# Nanobody design against the tRNA methyltransferase TrmO

Target, tRNA (N6-threonylcarbamoyladenosine(37)-N6)-methyltransferase TrmO from a Rhodospirillaceae bacterium: MPQTASVTYIGKIITPYQNTDQCPGQARPENGTCQIVVNEEFAPAIQGLKIGGHIQVLYWFNQADRTALQRIPKWSKNNEMRGVFSIRSPMRPNPIALSTVEIFAIDENILTVTSMDCIDGTPLLDIKPYINQLEK

Starting nanobody, numbered sequentially along the chain: QVKLQESGGGLVQPGGSLRLSCASSVPLSSLSIMGWYRQAPGKQRELVAGISRAGRTLYADSVKGRFTISRDDAKNTVFLQMNSLTTEDTAVYYCNALLVRRSEVYKYWGQGTQVTVSS

Backbone model:
Amino acid sequence: MPQTASVTYIGKIITPYQNTDQCPGQARPENGTCQIVVNEEFAPAIQGLKIGGHIQVLYWFNQADRTALQRIPKWSKNNEMRGVFSIRSPMRPNPIALSTVEIFAIDENILTVTSMDCIDGTPLLDIKPYINQLEK
Amino acid sequence: QVKLQESGGGLVQPGGSLRLSCASSVPLSSLSIMGWYRQAPGKQRELVAGISRAGRTLYADSVKGRFTISRDDAKNTVFLQMNSLTTEDTAVYYCNALLVRRSEVYKYWGQGTQVTVSS
């Protein structure tokens, strides 16, 4: 029996995308900014984040096919099946997404950051500081 | 509630310059970020430049080194200086502002101003 654990969504991500077809394949400056809303009960955890700093954001693709173990990546030129751990497909056993973003503004419990690639309302799981020596 | 008024668009030859202005009905210090987006015919709207309340800027890769965003808090106005214009810069330019209030996010748009670059 596989062991499981619970996570608590600590917030959500606000983007202009209402469905996955509207999401960019790759976030770029031309996509603008988005907002990370940290739930008020967790807002004290924002202390220490700095405007101009970079953070790693973990969020949950809650509509993903969690049974997928292999897929043909969209960038594939030869239709080769690959294991989902070798690609960044959102279709995976635990559809945790990871993005590194820059902070442009902090207003109470809301961070304005560089663009992200998810639909509006995507659940936020965690925020970590980006540490250049560890992340390269 | 927040009203944004663009001005400064027009017709210009390639290599020329224009300066866009966006006047805000509220103090700029009350807005988290302001910026400029553009939309060319048949294309999706894209960010051109943004400037936060703290003065940090963001630029599209296609305009870096040619465009400069700035703000004048006393005039409640954000500017976009556009230099070395090419026909690829032809678009309607929209001013945008973000207000964060009581943990809610509000976005406001101006009506747009046409920039046309042609010889």

All structures were modelled, and every binding outcome is a prediction drawn from them, not a measurement.

## Step 1: Arg56His + Val100Ile

With Arg56His + Val100Ile in place, the binder was predicted to match the starting design, which remained the running best. In CDR2, His56 traded arginine's salt bridge to target Glu102 for a hydrogen bond, kept its packing on Ile51 and Gly52, and reached Phe104. In CDR3, Ile100 lay against target Asp107 and Ile110, as valine had. The salt bridge therefore looked replaceable.

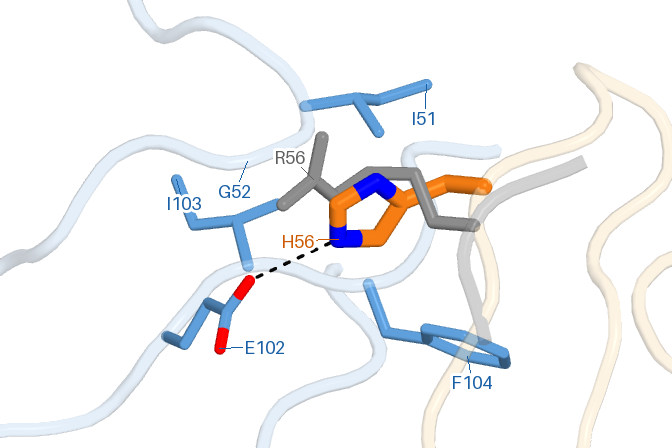
Arg56His beside target Ile51, Gly52, Glu102 and Phe104, with the old side chain gray, the new one orange and the target's residues blue. Dashes in these pictures mark polar contacts in a single prediction; the text counts only contacts that most of the models share.

## Step 2: Ser32Asp + Arg56Leu + Leu58Ile + Ser103Asp

Predicted binding under Ser32Asp + Arg56Leu + Leu58Ile + Ser103Asp was severely impaired, and the model found no reliable pose. Ser32 in CDR1 had hydrogen-bonded to target Asp107, so an aspartate there may have been repelled. Leu56 could not pair with target Glu102, and the changes at 58 and 103 altered the partners of target Phe104 and Asn109. No single cause could be separated out.

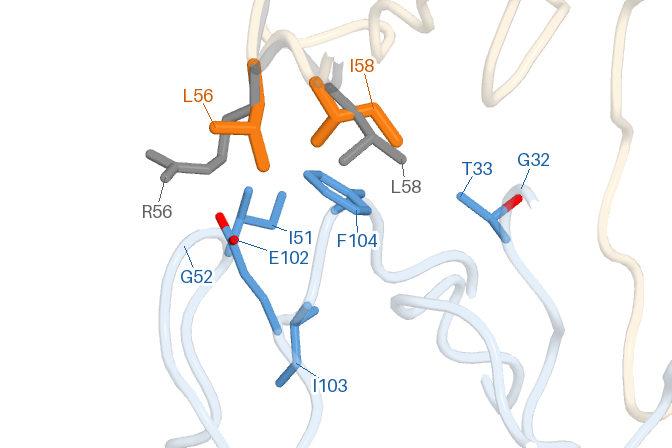
Arg56Leu and Leu58Ile laid onto the earlier pose, near target Ile51, Glu102 and Phe104.

## Step 3: Leu58Tyr + Leu98His

Leu58Tyr + Leu98His, in CDR2 and CDR3, disfavored binding in the prediction. Tyr58 kept leucine's contact with target Phe104 and extended to Thr33, while His98 hydrogen-bonded to target Gln35, where leucine had packed. These contacts did not explain the decline, though partly burying a polar histidine may have cost more than its bond returned.

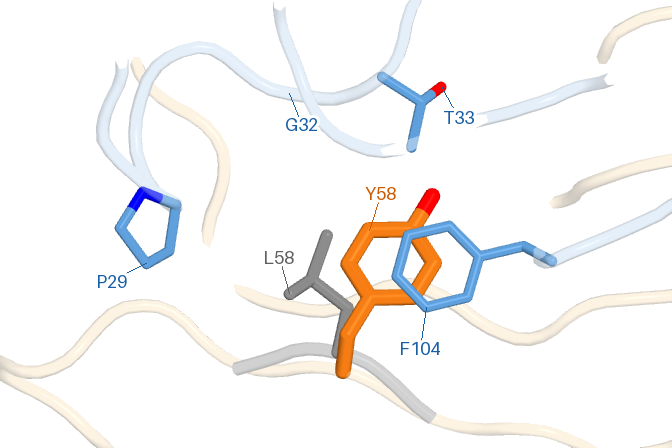
Leu58Tyr with target Thr33 and Phe104.

## Step 4: Arg56Leu + Arg102Tyr + Glu104Leu

Set against the running best, Arg56Leu + Arg102Tyr + Glu104Leu was computed to be far worse, with no dependable placement on the target. The binder's Arg102 and Glu104, in CDR3, had only grazed target Glu108 and Ile110. Removing Arg56's salt bridge to target Glu102 without a polar substitute was the more obvious suspect, although the CDR3 changes could have reshaped their loop.

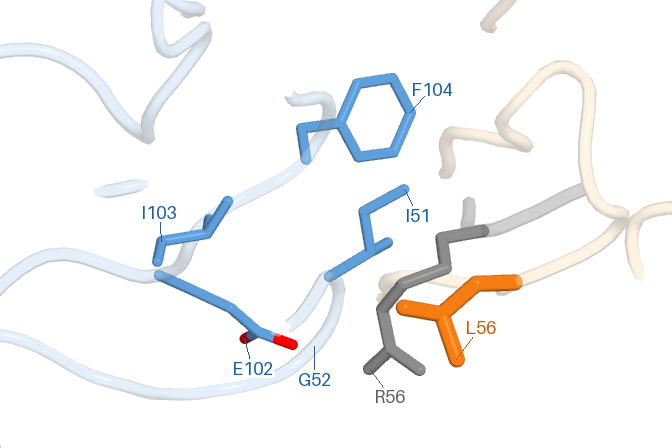
Arg56Leu near target Ile51, Gly52, Glu102 and Phe104.

## Step 5: Ser32Lys + Ala54Leu + Leu58Glu

With Ser32Lys + Ala54Leu + Leu58Glu in place, the target was predicted to be engaged far worse than by the running best, and the pose was uncertain. Lysine could in principle pair with target Asp107, but is much longer than the serine that had bonded there. Leu54 added bulk where alanine had met target Ile51, and Glu58 put a charge where leucine had covered target Phe104, plausibly a poor exchange.

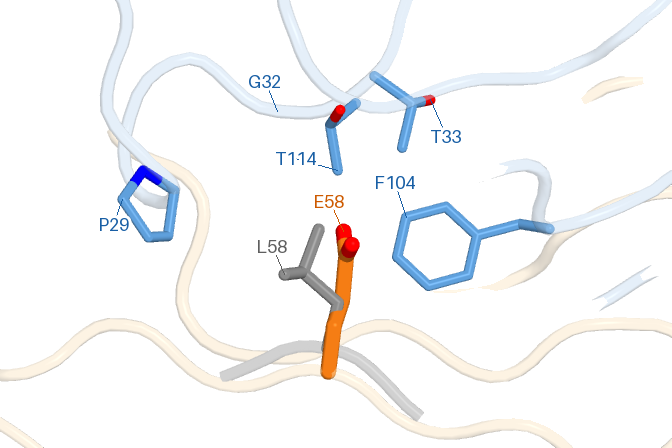
Leu58Glu laid onto the earlier pose, near target Thr33 and Phe104.

## Step 6: Leu98Phe + Val105Tyr

Carrying Leu98Phe + Val105Tyr, the binder was predicted to underperform the running best by a wide margin, and no convincing complex emerged. Both CDR3 residues had rested on target Gln35, with Val105 also against Ile14 and Ile110. Two aromatic rings may have been too bulky for this patch of strands.

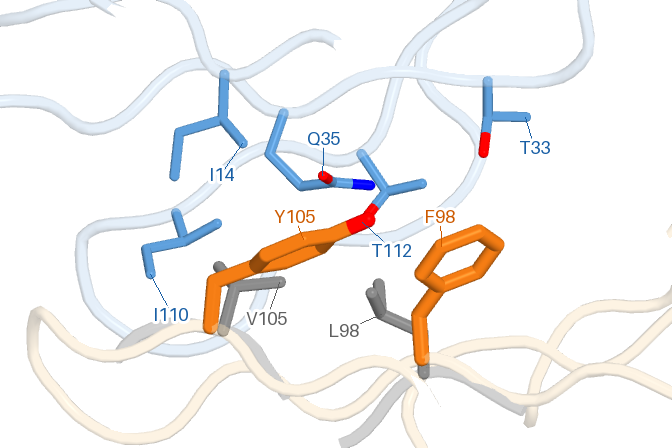
Val105Tyr and Leu98Phe laid onto the earlier pose, near target Ile14, Gln35 and Ile110.

## Step 7: Ser52Ala + Val100Ile + Glu104Arg

Modelled binding under Ser52Ala + Val100Ile + Glu104Arg was improved, and this design became the running best. In CDR2, Ala52 still packed on target Phe104 but gave up serine's hydrogen bond to its backbone. Ile100 kept its contacts with target Asp107 and Ile110, and Arg104, like the glutamate, only brushed Ile110. The contacts left the gain unexplained; the charge reversal may have suited a surface carrying Asp107 and Glu108.

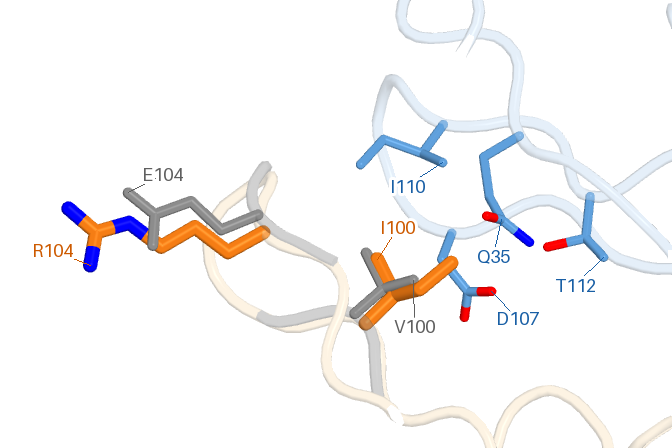
Val100Ile and Glu104Arg near target Asp107 and Ile110.

## Step 8: Ala54Val + Leu58Ser + Arg102Asn + Arg104Lys

Ala54Val + Leu58Ser + Arg102Asn + Arg104Lys strongly disfavored predicted binding and left no trustworthy pose. The two CDR3 arginines had been marginal to the interface, and valine was a modest enlargement beside target Ile51. Shrinking Leu58 to serine probably removed hydrophobic cover from target Phe104, though that change was not tested alone.

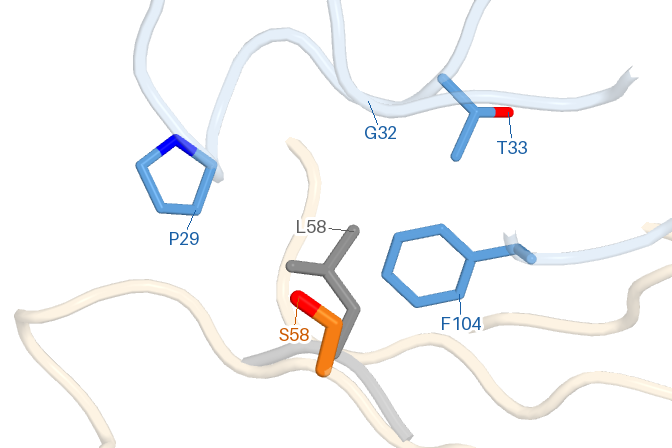
Leu58Ser laid onto the earlier pose, near target Thr33 and Phe104.

## Step 9: Ile100Val + Val105Leu

Compared with the running best, Ile100Val + Val105Leu came out far worse in the model. Val100 kept the same partners, and Leu105 touched target Ile14 and Ile110 as well as Gln35. However, the framework lost its hold on target Glu30: Glu46 and Leu47 stopped packing there, and Leu47's backbone hydrogen bond disappeared. The longer leucine may have tilted the binder, gaining local contacts at the expense of a distant anchor.

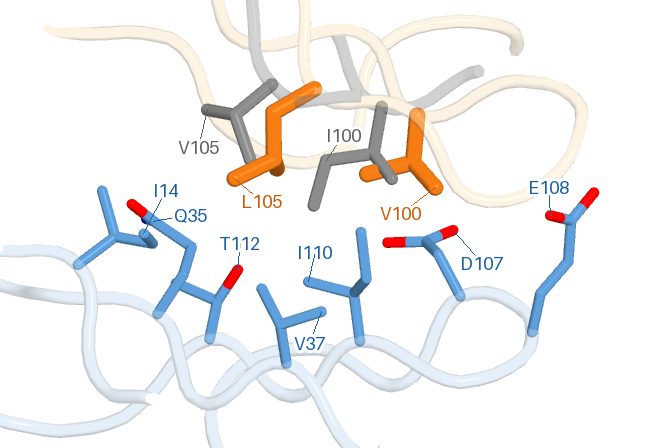
Ile100Val and Val105Leu with target Ile14, Gln35, Asp107 and Ile110.

## Step 10: Ala54Leu + Arg56Leu + Thr57Asn

With Ala54Leu + Arg56Leu + Thr57Asn in CDR2, the target was expected to be engaged worse than by the running best. Leu54 only skimmed target Ile51, where alanine had packed, and Asn57 lost threonine's faint contact with Phe104. Leu56 lay on target Ile51 and Phe104 and formed a backbone hydrogen bond with the latter, but left Gly52 and Glu102. Hydrophobic contact apparently did not make up for the lost pairing with Glu102.

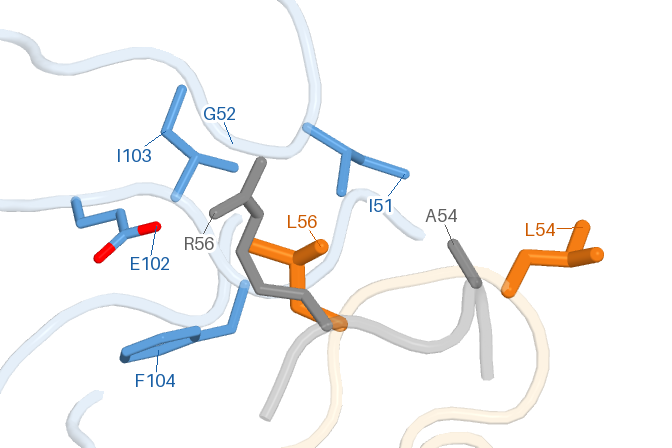
Arg56Leu and Ala54Leu with target Ile51, Glu102 and Phe104.

## Step 11: Ala52Phe + Arg56Leu + Leu58Tyr + Ile100Asn

With Ala52Phe + Arg56Leu + Leu58Tyr + Ile100Asn in place, the binder was predicted to fall far below the running best, and could not be placed with confidence. Two new rings may have crowded target Phe104, where alanine and leucine had fitted. Leu56 again offered target Glu102 no partner, and Asn100 replaced a hydrophobic contact on target Ile110 with a polar group.

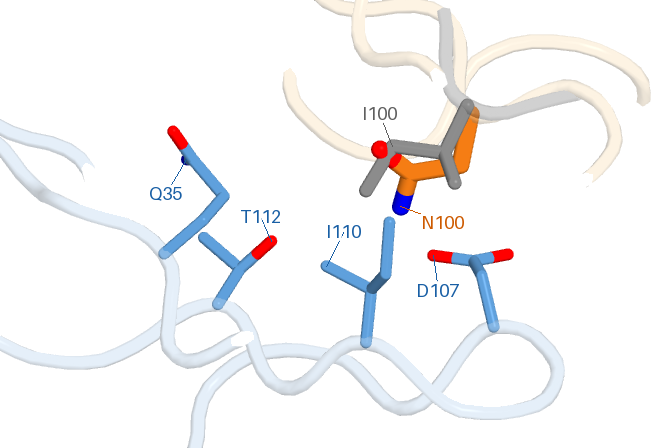
Ile100Asn laid onto the earlier pose, near target Asp107 and Ile110.

## Step 12: Ile33Thr + Leu98Ile

Computed binding under Ile33Thr + Leu98Ile was improved, making this the running best. The binder's new Thr33, in CDR1, packed on target Phe104, whereas isoleucine had only grazed the target's Thr33. Ile98 stayed in light contact with target Gln35. Elsewhere, Val105 regained target Ile14 and Ala54 loosened from Ile51. The small, branched threonine may have fitted better beside the ring, but neither change was isolated.

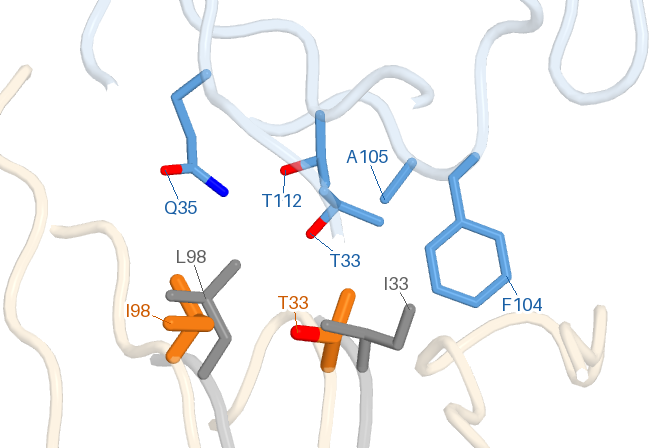
Ile33Thr and Leu98Ile near target Thr33, Gln35 and Phe104.

## Step 13: Ser30Arg + Gly55Arg + Arg56Tyr

Ser30Arg + Gly55Arg + Arg56Tyr had a neutral influence on predicted binding and was not carried forward. Positions 30 in CDR1 and 55 in CDR2 made no lasting target contact before or after. Tyr56 kept arginine's packing on target Ile51, Gly52 and Phe104, and both lay against and hydrogen-bonded to Glu102. Framework Asp61 lost a backbone hydrogen bond to target Glu30. Like histidine, tyrosine seemed a workable substitute for arginine.

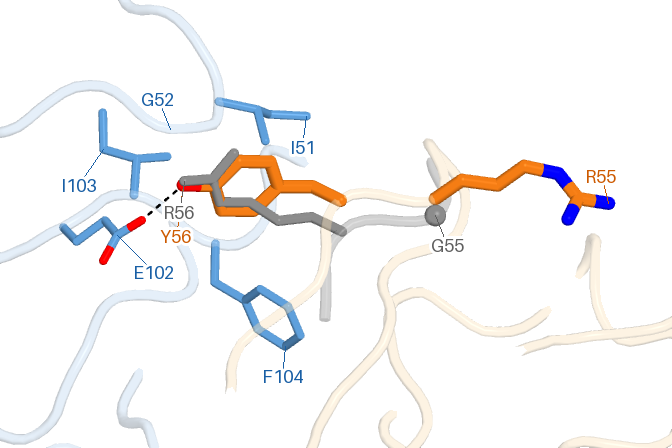
Arg56Tyr and Gly55Arg near target Ile51, Gly52, Glu102 and Phe104.

## Step 14: Ser32Asp + Val105Pro

Relative to the running best, Ser32Asp + Val105Pro was modelled as far worse, without a credible pose. Aspartate again brought a negative charge to the position that had bonded to target Asp107. Proline restricts the backbone and may have distorted CDR3 where valine had met target Ile14, Gln35 and Ile110. Either could have been responsible.

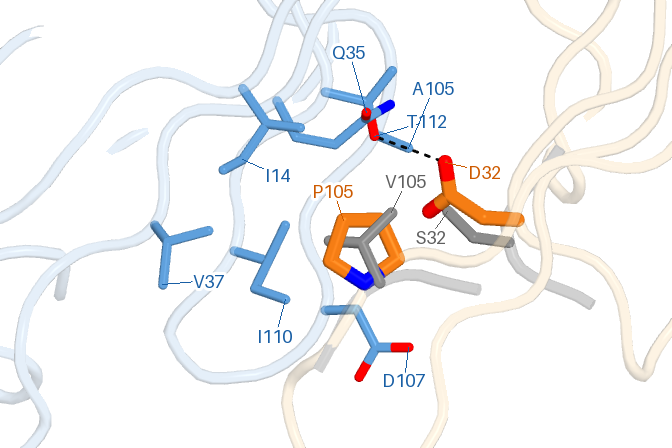
Val105Pro and Ser32Asp laid onto the earlier pose, near target Ile14, Gln35, Asp107 and Ile110.

## Step 15: Arg56Tyr + Thr57Tyr + Ile98Asn

With Arg56Tyr + Thr57Tyr + Ile98Asn in place, the target was predicted to be engaged less well than by the running best. Tyr56 made the same contacts as in step 13, and Tyr57, like threonine, hardly reached target Phe104. Asn98 lightly touched target Thr33 and Gln35. Binder Lys107 gained a hydrogen bond to Gln35, but Val105 lost target Ile14. As in step 3, a polar residue at 98 may have unsettled CDR3 packing.

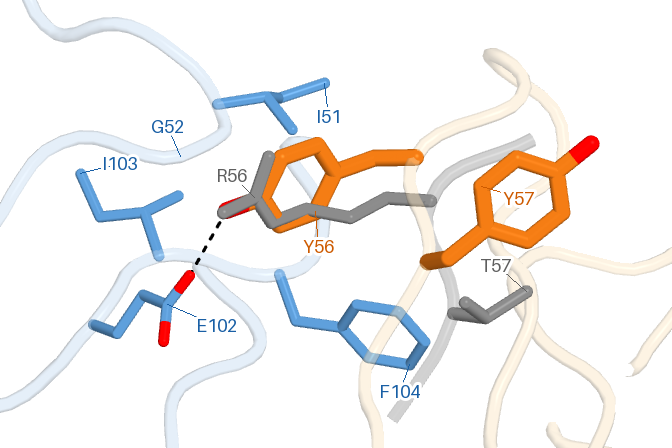
Arg56Tyr and Thr57Tyr near target Ile51, Gly52, Glu102 and Phe104.

## Step 16: Ala54Thr + Arg56Tyr + Leu58Trp + Arg102Asp

Bearing Ala54Thr + Arg56Tyr + Leu58Trp + Arg102Asp, the binder was predicted to outperform the running best and took its place. Thr54 restored packing on target Ile51, Tyr56 repeated its earlier contacts, and Trp58 spanned target Thr33 and Phe104. Asp102 lost arginine's slight contact with target Glu108. Framework Tyr37 reached target Gly32, while binder Thr33 and Ala52 came off Phe104. Broader coverage by CDR2 plausibly helped, though no single change could be credited: Tyr58 had touched the same residues as Trp58 in the weaker design of step 3.

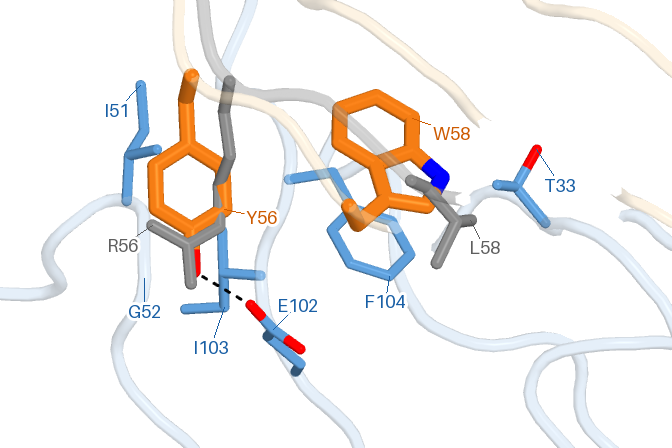
Arg56Tyr and Leu58Trp with target Thr33, Ile51, Glu102 and Phe104.

## Step 17: Tyr56Asn + Ser103Gln

Predicted binding under Tyr56Asn + Ser103Gln was impaired. Asn56 kept target Ile51 and hydrogen-bonded to the backbone of Phe104, but lost the ring's packing on Gly52, Glu102 and Phe104, along with the bond to Glu102. In CDR3, Gln103 exchanged serine's hydrogen bond to target Asn109 for one to Glu40 and packed on both. The losses at 56 probably outweighed those additions.

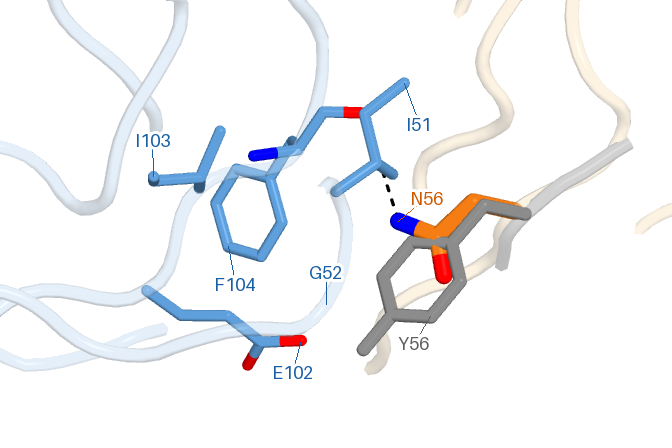
Tyr56Asn near target Ile51, Gly52, Glu102 and Phe104.

## Step 18: Thr54Val + Lys107Gln

Thr54Val + Lys107Gln made little difference to predicted binding, so the running best stood. Val54 touched target Ile51 more lightly than the similarly sized threonine, and Gln107, in CDR3, lost lysine's glancing contact with target Gln35. Neither threonine's hydroxyl nor lysine's charge appeared essential.

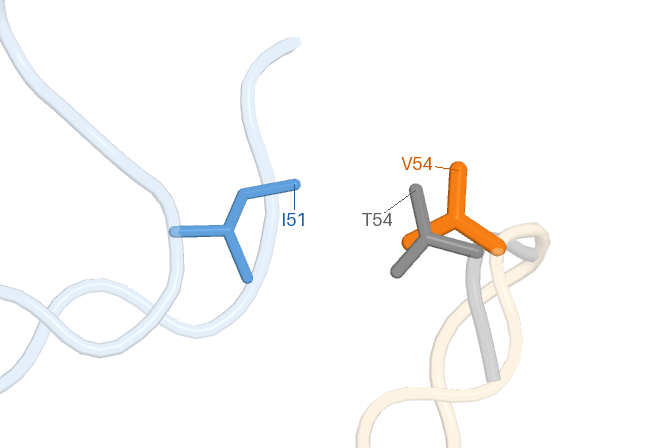
Thr54Val beside target Ile51.

## The final design

The best design overall came from step 16 and was predicted to bind far better than the start, with a confidently modelled interface. It carried Ile33Thr + Ser52Ala + Ala54Thr + Arg56Tyr + Leu58Trp + Leu98Ile + Val100Ile + Arg102Asp + Glu104Arg.

Final sequence: QVKLQESGGGLVQPGGSLRLSCASSVPLSSLSTMGWYRQAPGKQRELVAGIARTGYTWYADSVKGRFTISRDDAKNTVFLQMNSLTTEDTAVYYCNAILIRDSRVYKYWGQGTQVTVSS

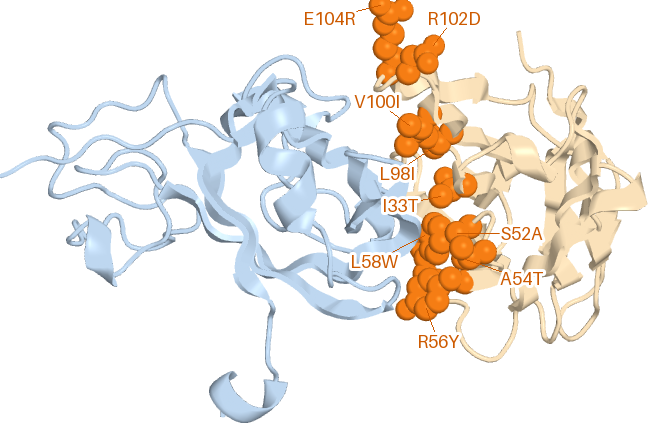
The final complex, with the target pale blue, the binder pale orange and side chains that differ from the start as orange spheres.

## What the target wants from a binder

Around target Ile51, Glu102 and Phe104, the predictions favored a small residue at binder position 54, a large hydrophobic one at 58, and a side chain at 56 able to both pack and bond to Glu102. Tyrosine, arginine and histidine met that need, while every design with leucine or asparagine at 56 fared worse.

Toward target Asp107 and Asn109, they favored keeping the hydrogen bonds from Ser32 and Ser103 and the salt bridge from Arg53 to Asp107. Against target Ile14, Gln35 and Ile110, they favored aliphatic CDR3 residues: isoleucine or leucine at 98, isoleucine or valine at 100, and valine at 105. Framework Tyr37, Glu46 and Leu47 held target Glu30 and Gly32 at the other end of the site.

The predictions argued against a charge at binder position 32, any tested replacement of Val105, serine or glutamate at 58, polar residues at 98 or 100, and losing the framework's hold on Glu30. Because changes always came in groups, these preferences remained inferences.